The target was the DUF1801 domain-containing protein from Pararhodobacter.

Target sequence: MGKRGGTDAVGVAIEAAPEPARAGLRALRALIHRVAAQEGVALDEGLRWGQPAFLAAKGASLRIGVPSKAMRDRADFALYVHCQTPLIAGFLQGPGAGHRVEGTRAVLFRQGETLDEAALGFLIRQALTWHAR

Starting binder sequence: NPLLAEFRALFKQLKKASGRKRFKISILMHVVVQTMMEEATEADYDELYELMDEAEKLERKLPKKFNAEFQKEFKKAQAARKAARKAAGLGSN

Backbone model:
């Protein structure tokens, strides 16, 4: 009971994504909302730059999406963070060791990959609370 | 890349603007990014993402009333750019 009618811009964008990306993007979206709830922060969700984007009042921006056409043979979907932060480095030196990344801005995934929600939750938490210090 | 150069120039203007002027520039920047992401081009994506993140910080300072206007103004600017590029043969100057 009670599912909304699907006029949600982020949900529409996820379902319009290439098939290999959809399940992963749904899972990332759900994880980001769970972490925001756990941290007690209000989350501003919407489309930014054509991509689902998530921002807390004192956080750094998170985005999810499909890589550009030039990168699609390397990943089916990605979680994007602010490239000038040490978020990716901290992730890799901590709970995210072994994840595939693109520079300082993205964690890369393939279709069917099981998401390490504990590790990704750490990264998301750091992003959502980035400017709270 | 002429799109990245345009984005860079718009960012310089964004930093100097406020209020509705900043909002209008922000809209144009979003349309340029959309165009870049739809193309399989050799662009400096590190610089692009860096500028996008910095622009978001400035957008967060805009009055919340502009949030309600964003989708309408974005679609309008998107259509205008598409029409202008078609009339100019994709703006390849």
């Amino acid at each position: 009971m009670g599912k909304r009618g699907g006029t949600d811009a982020v949900g529409v964008a996820i379902e319009a994504a290439p098939e290999p990306a959809r399940a992963g993007l749904r899972a990332l979206r759900a994880l980001i909302h769970r972490v925001a709830a756990q941290e007690g922060v209000a989350l501003d969700e919407g489309l930014r730059w054509g991509q689902p984007a998530f921002l807390a009042a004192k956080g750094a921006s998170l985005r999810i999406g499909v890589p550009s056409k030039a990168m699609r043979d390397r990943a089916d979907f990605a979680l994007y963070v602010h490239c000038q932060t040490p978020l990716i480095a901290g992730f890799l030196q901590g709970p995210g060791a072994g994840h595939r990344v693109e520079g300082t801005r993205a964690v890369l995934f393939r279709q069917g990959e099981t998401l390490d929600e504990a590790a990704l939750g750490f990264l998301i938490r750091q992003a959502l609370t980035w400017h709270a210090r | 890349n002429p799109l990245l150069a345009e984005f860079r120039a718009l960012f310089k203007q964004l930093k100097k603007a406020s209020g509705r002027k900043r909002f209008k520039i922000s809209i144009l920047m979003h349309v340029v990014v959309q165009t870049m992401m739809e193309e399989a081009t050799e662009a400096d994506y590190d610089e692009l993402y860096e500028l996008m993140d910095e622009a978001e910080k400035l957008e967060r300072k805009l009055p919340k009333k502009f949030n309600a206007e964003f989708q309408k103004e974005f679609k309008k600017a998107q259509a205008a750019r598409k029409a202008a590029r078609k009339a100019a043969g994709l703006g390849s100057n």

All structures and binding outcomes here were computed, and experiments might show something different.

The first trial was K57Q, in the binder's third helix, and the predicted result was essentially no change in binding. Lys57 had made no lasting contact, whereas Gln57 hydrogen-bonded to the target's His82. Such a bond may gain little when it merely replaces bonds to water. The starting design remained the reference, the best design so far and the basis for the next substitution.

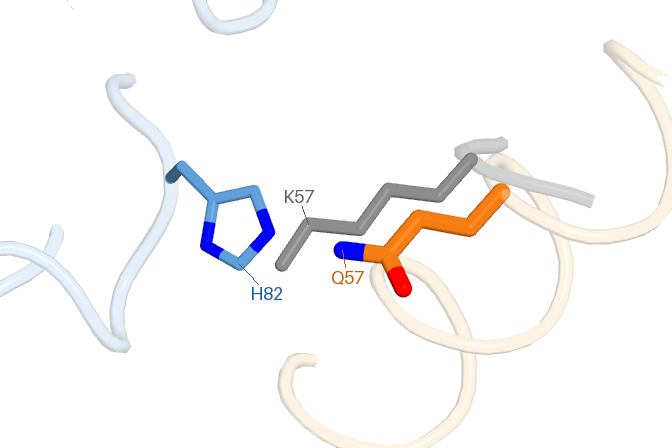
K57Q beside target His82, with the old side chain in gray, the new one in orange and the target in blue. Throughout, dashed lines are the polar contacts of just the one model drawn; the text counts only contacts that most of the models share.

E56R, in the same helix, appeared in the model to impair binding. Glu56 had formed a salt bridge with target Arg63 and had both touched and hydrogen-bonded to target Trp49. The variant could not be placed reliably, so repulsion between the new arginine and Arg63 was only a plausible explanation.

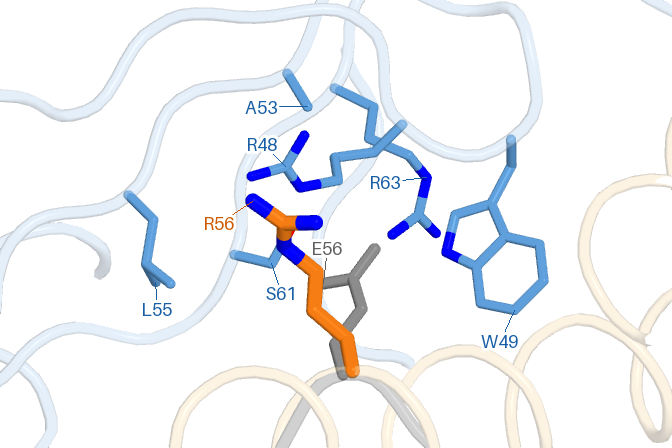
E56R laid onto the earlier design's pose, near target Arg48, Trp49 and Arg63.

Mutant H30S showed greatly enhanced predicted binding. In the second helix, serine lay against target Trp49 as histidine had, but the surrounding contacts shifted. Binder Gln34 gained a hydrogen bond to the Trp49 backbone, binder Glu38 formed a salt bridge with target Arg72, and binder Thr41 replaced Ala40 against target Lys69. Binder Asp53 lost its polar bonds to target Arg63 and His82. The smaller side chain probably let the helix settle more favorably, and this variant became the reference.

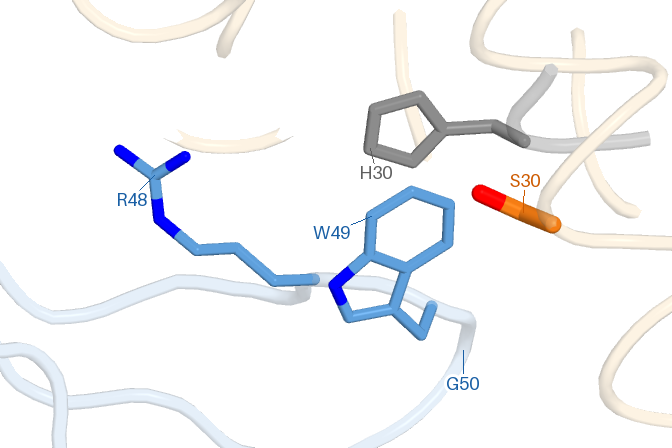
H30S with target Arg48, Trp49 and Gly50.

As far as predicted binding went, M52Q in the third helix was severely detrimental. Glutamine still touched target Trp49, but a polar amide presumably suited the indole ring less well than methionine had. Binder Gln34 lost its bond to the Trp49 backbone and binder Tyr49 left target Tyr80, and new hydrogen bonds to target Ala56 and Asp44 did not compensate.

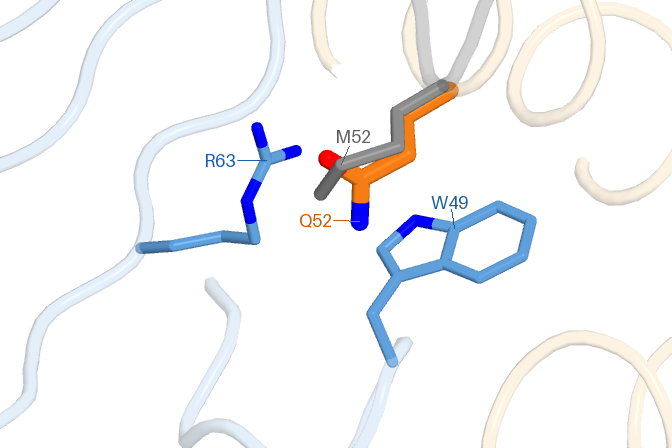
M52Q with target Trp49 and Arg63.

The M37V variant's engagement with the target was predicted to fade. Met37, in the second helix, had rested against target Ser68 and shared a main-chain hydrogen bond with target Lys69. Valine kept that bond but lost Ser68, probably for lack of reach. Binder Gln34 also lost its bond to target Trp49, and binder Thr41 its contact with Lys69.

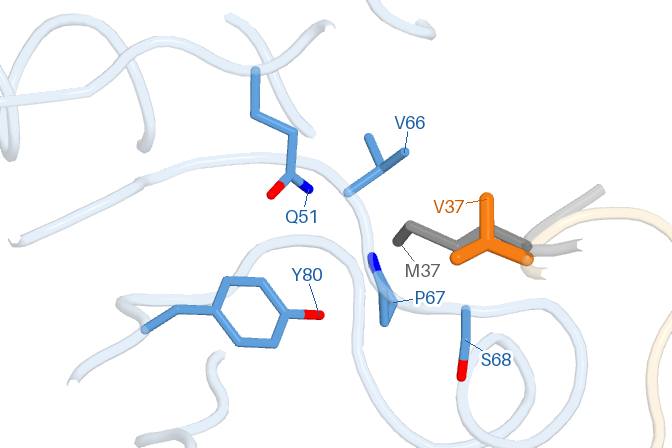
M37V near target Val66, Pro67 and Ser68.

Were the binder to take on E54L, the model indicated, the result would be weaker binding. Glu54, in the third helix, had only grazed target Gln84. Leucine found no stable partner, while binder Glu50 came to lie against Gln84. These small changes did not explain the loss.

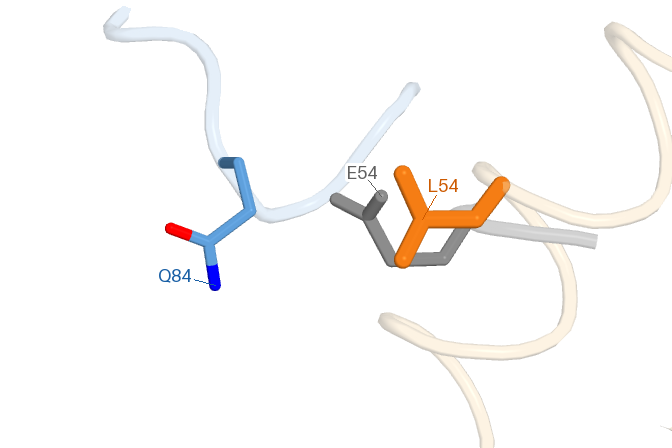
E54L beside target Gln84.

D46A appeared to impair the modelled binding. Asp46, in the third helix, had formed a salt bridge with target Arg105, which the short, uncharged alanine could not replace. Contacts with target Ser68, Lys69 and Tyr80 were also lost, although others arose at Gln84 and Gly50. The charge pair may have helped hold this end of the helix in position.

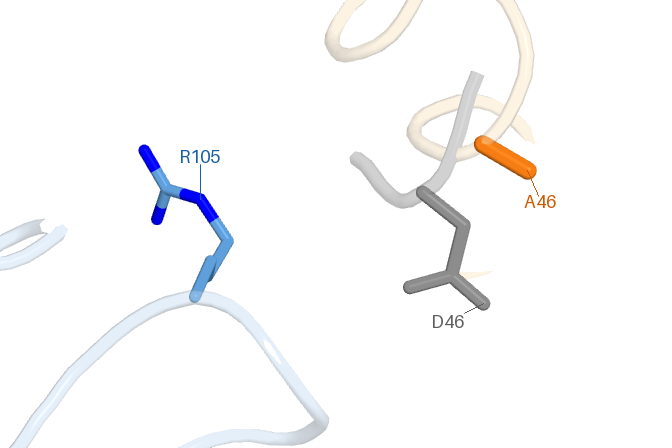
D46A beside target Arg105.

In mutant A55E, predicted binding was diminished. Ala55, in the third helix, had sat against target Trp49, and glutamate kept that contact while adding a salt bridge to target Arg48. Binder Leu62 also reached the target, but binder Met37, Thr41 and Glu50 lost packing against target Ser68, Lys69 and Cys83, respectively. Making room for the larger, charged side chain apparently cost more than the bridge returned.

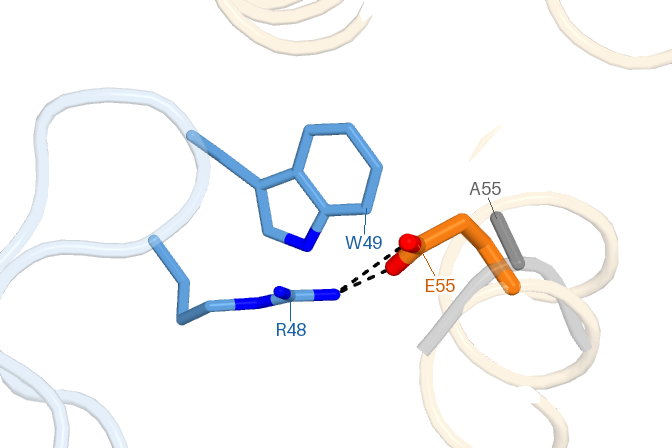
A55E with target Arg48 and Trp49.

For computed binding, M52Y was highly detrimental. Met52 had nestled against target Trp49, but the tyrosine variant yielded no trustworthy arrangement of the complex. A rigid ring may have been too bulky for a space that flexible methionine could fill.

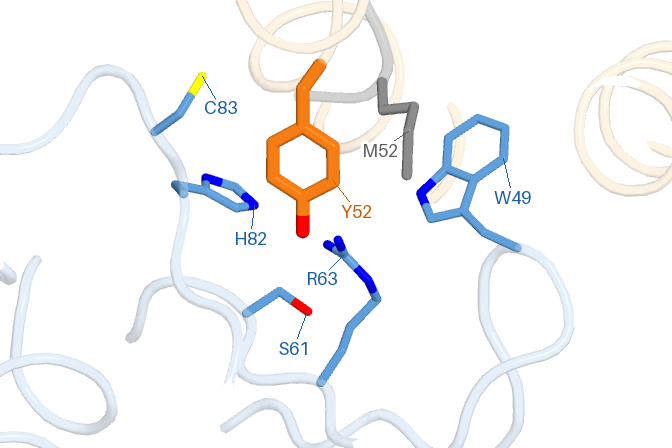
M52Y laid onto the earlier design's pose, near target Trp49, Arg63 and His82.

The R60M variant's engagement was expected to remain steady. Arg60, in the third helix, had leaned on target Leu55 and hydrogen-bonded to the backbone of target Ala57 and Gly59. Methionine retained only the Leu55 contact, suggesting that those bonds added little or that better nonpolar packing offset their loss. The substitution was not kept.

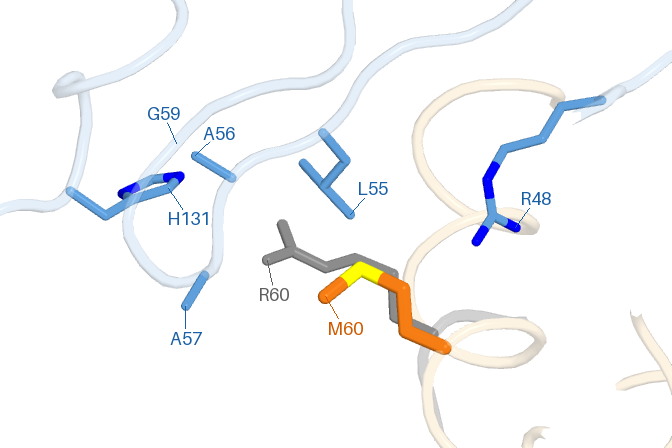
R60M with target Leu55, Ala57 and Gly59.

With K75L in the fourth helix, the predicted result was no appreciable change in binding. Neither lysine nor leucine touched the target consistently, so the added hydrophobic surface had nothing to cover. A salt bridge appeared between binder Lys64 and target Asp44 without evident benefit, and the reference still carried H30S alone.

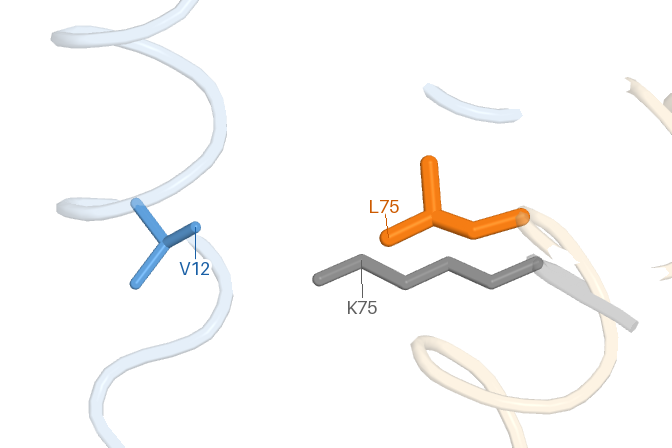
K75L with target Val12.

E59I appeared in the prediction to improve binding. Glu59, in the third helix, had touched target Trp49 and formed a salt bridge with target Arg48. Isoleucine gave up the bridge and packed against both residues. Arginine has a nonpolar stem beneath its charged tip, and covering that stem along with the indole may have been worth more than the charge pair. E59I joined H30S in the reference.

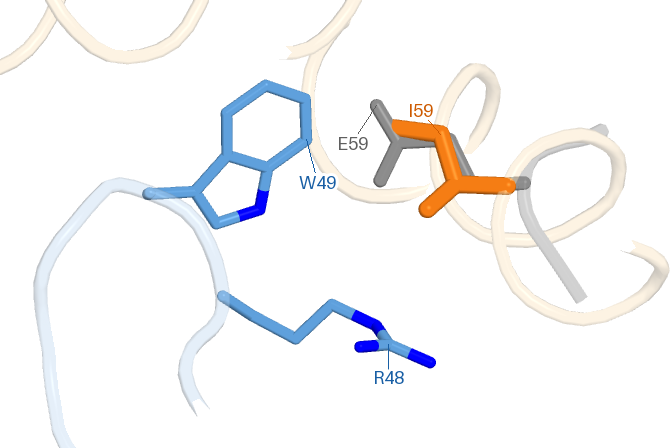
E59I with target Arg48 and Trp49.

Mutant K64F had diminished computed binding. Lys64, in the fourth helix, had paired with target Asp44. Phenylalanine instead spread across target Asp44, Glu45, Gly46 and Arg48, while binder Leu62 and Asn67 gained hydrogen bonds. The broader contact probably came at the price of covering acidic groups without a balancing charge.

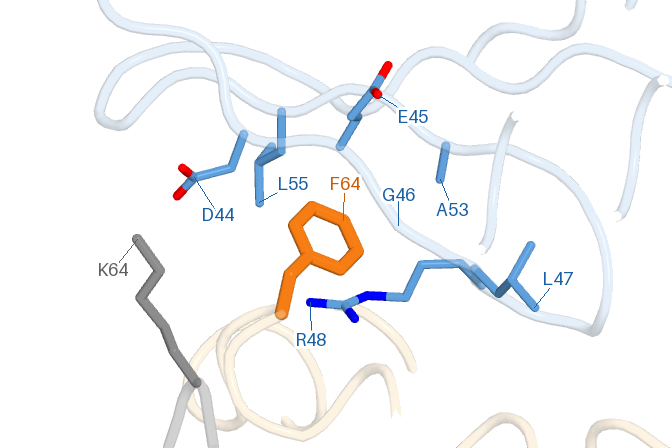
K64F with the old binder laid onto the new pose, near target Asp44, Glu45, Gly46 and Arg48.

Where predicted binding was concerned, E56Y was strongly detrimental. In this reference, Glu56 hydrogen-bonded to target Ser61 and His82. Tyrosine lay against target Arg48, Leu55 and His82 but made neither bond, and binder Tyr49 lost contact with target Tyr80. Together with E56R, this suggested that the site favored a carboxylate over a larger aromatic or basic group.

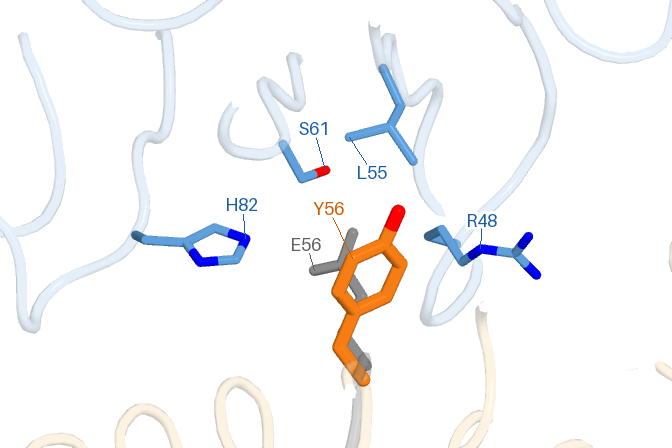
E56Y with target Arg48, Leu55, Ser61 and His82.

The A55V variant's modelled engagement faded. Valine still touched target Trp49, and binder Glu56 gained contact with that residue, but binder Met29, Gln34 and Ile59 all lost theirs. Since both charged and nonpolar replacements had fared worse than alanine, size was the likely constraint at binder position 55.

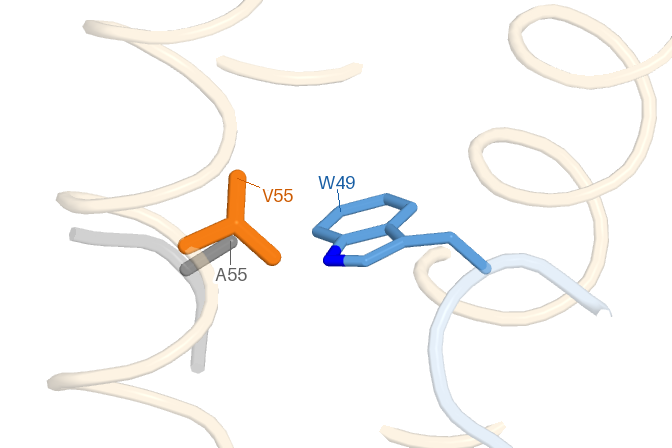
A55V beside target Trp49.

When the binder took on Q71P, the result was a predicted improvement in binding. Gln71, in the fourth helix, had touched target Ala9, whereas proline met both Ala9 and Leu47. Binder Asn67 gained a hydrogen bond to target Arg48, while binder Asp53 lost one to the backbone of target Gln84. Proline often disrupts helices, but here its compact ring seemed to suit a nonpolar patch. Q71P was added to the reference.

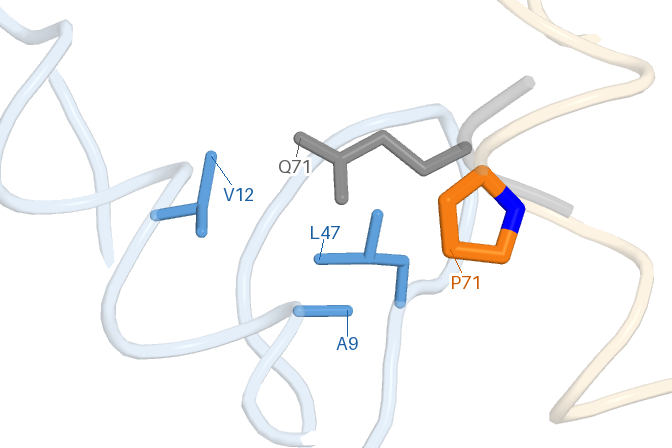
Q71P with target Ala9, Val12 and Leu47.

M52V appeared to impair computed binding and was not kept. Like methionine, valine touched target Trp49, but binder Tyr49 moved from target Tyr80 to Cys83, and binder Thr41 and Glu50 lost contacts, although binder Asp53 regained its bond to target Gln84. The penalty was milder than with glutamine or tyrosine, suggesting that valine had suitable chemistry but lacked methionine's reach.

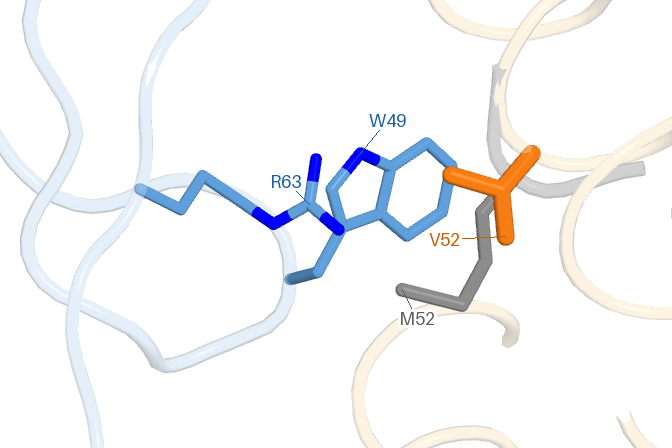
M52V with target Trp49 and Arg63.

The best design overall carried H30S, E59I and Q71P. It was predicted to bind far better than the start, with a confidently modelled interface.

Final binder sequence: NPLLAEFRALFKQLKKASGRKRFKISILMSVVVQTMMEEATEADYDELYELMDEAEKLIRKLPKKFNAEFPKEFKKAQAARKAARKAAGLGSN

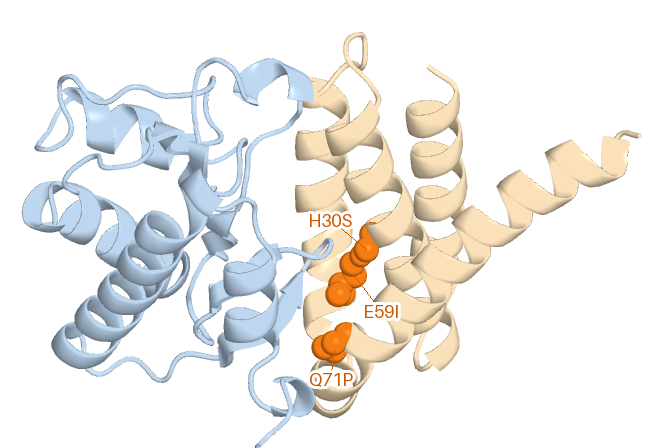
The whole final complex, with the target in pale blue, the binder in pale orange and the side chains changed by H30S, E59I and Q71P as orange spheres.

The predictions favored a binder that enclosed target Trp49 in closely fitted, mostly nonpolar side chains. Binder Phe7, Met29 and Val33 lined this site, and the preferred variants had small residues at 30 and 55, flexible methionine at 52 and hydrophobic isoleucine at 59. Beyond it, they placed a long side chain at binder position 37 against target Ser68, and proline at 71 against target Ala9 and Leu47. Binder Tyr49 was never varied, but several poorer variants lost its contact with target Tyr80.

Around that core, the predictions favored matched polar partners: binder Asp46 for target Arg105, binder Glu56 for target Arg48, Ser61 and His82, and lysine over phenylalanine at binder position 64, near target Asp44. They also preferred binder Glu54 to leucine, for no evident reason. The changes to avoid were crowding Trp49, making binder residue 52 shorter or polar, and trading those polar partners for aromatic bulk, even when the replacement touched more of the target.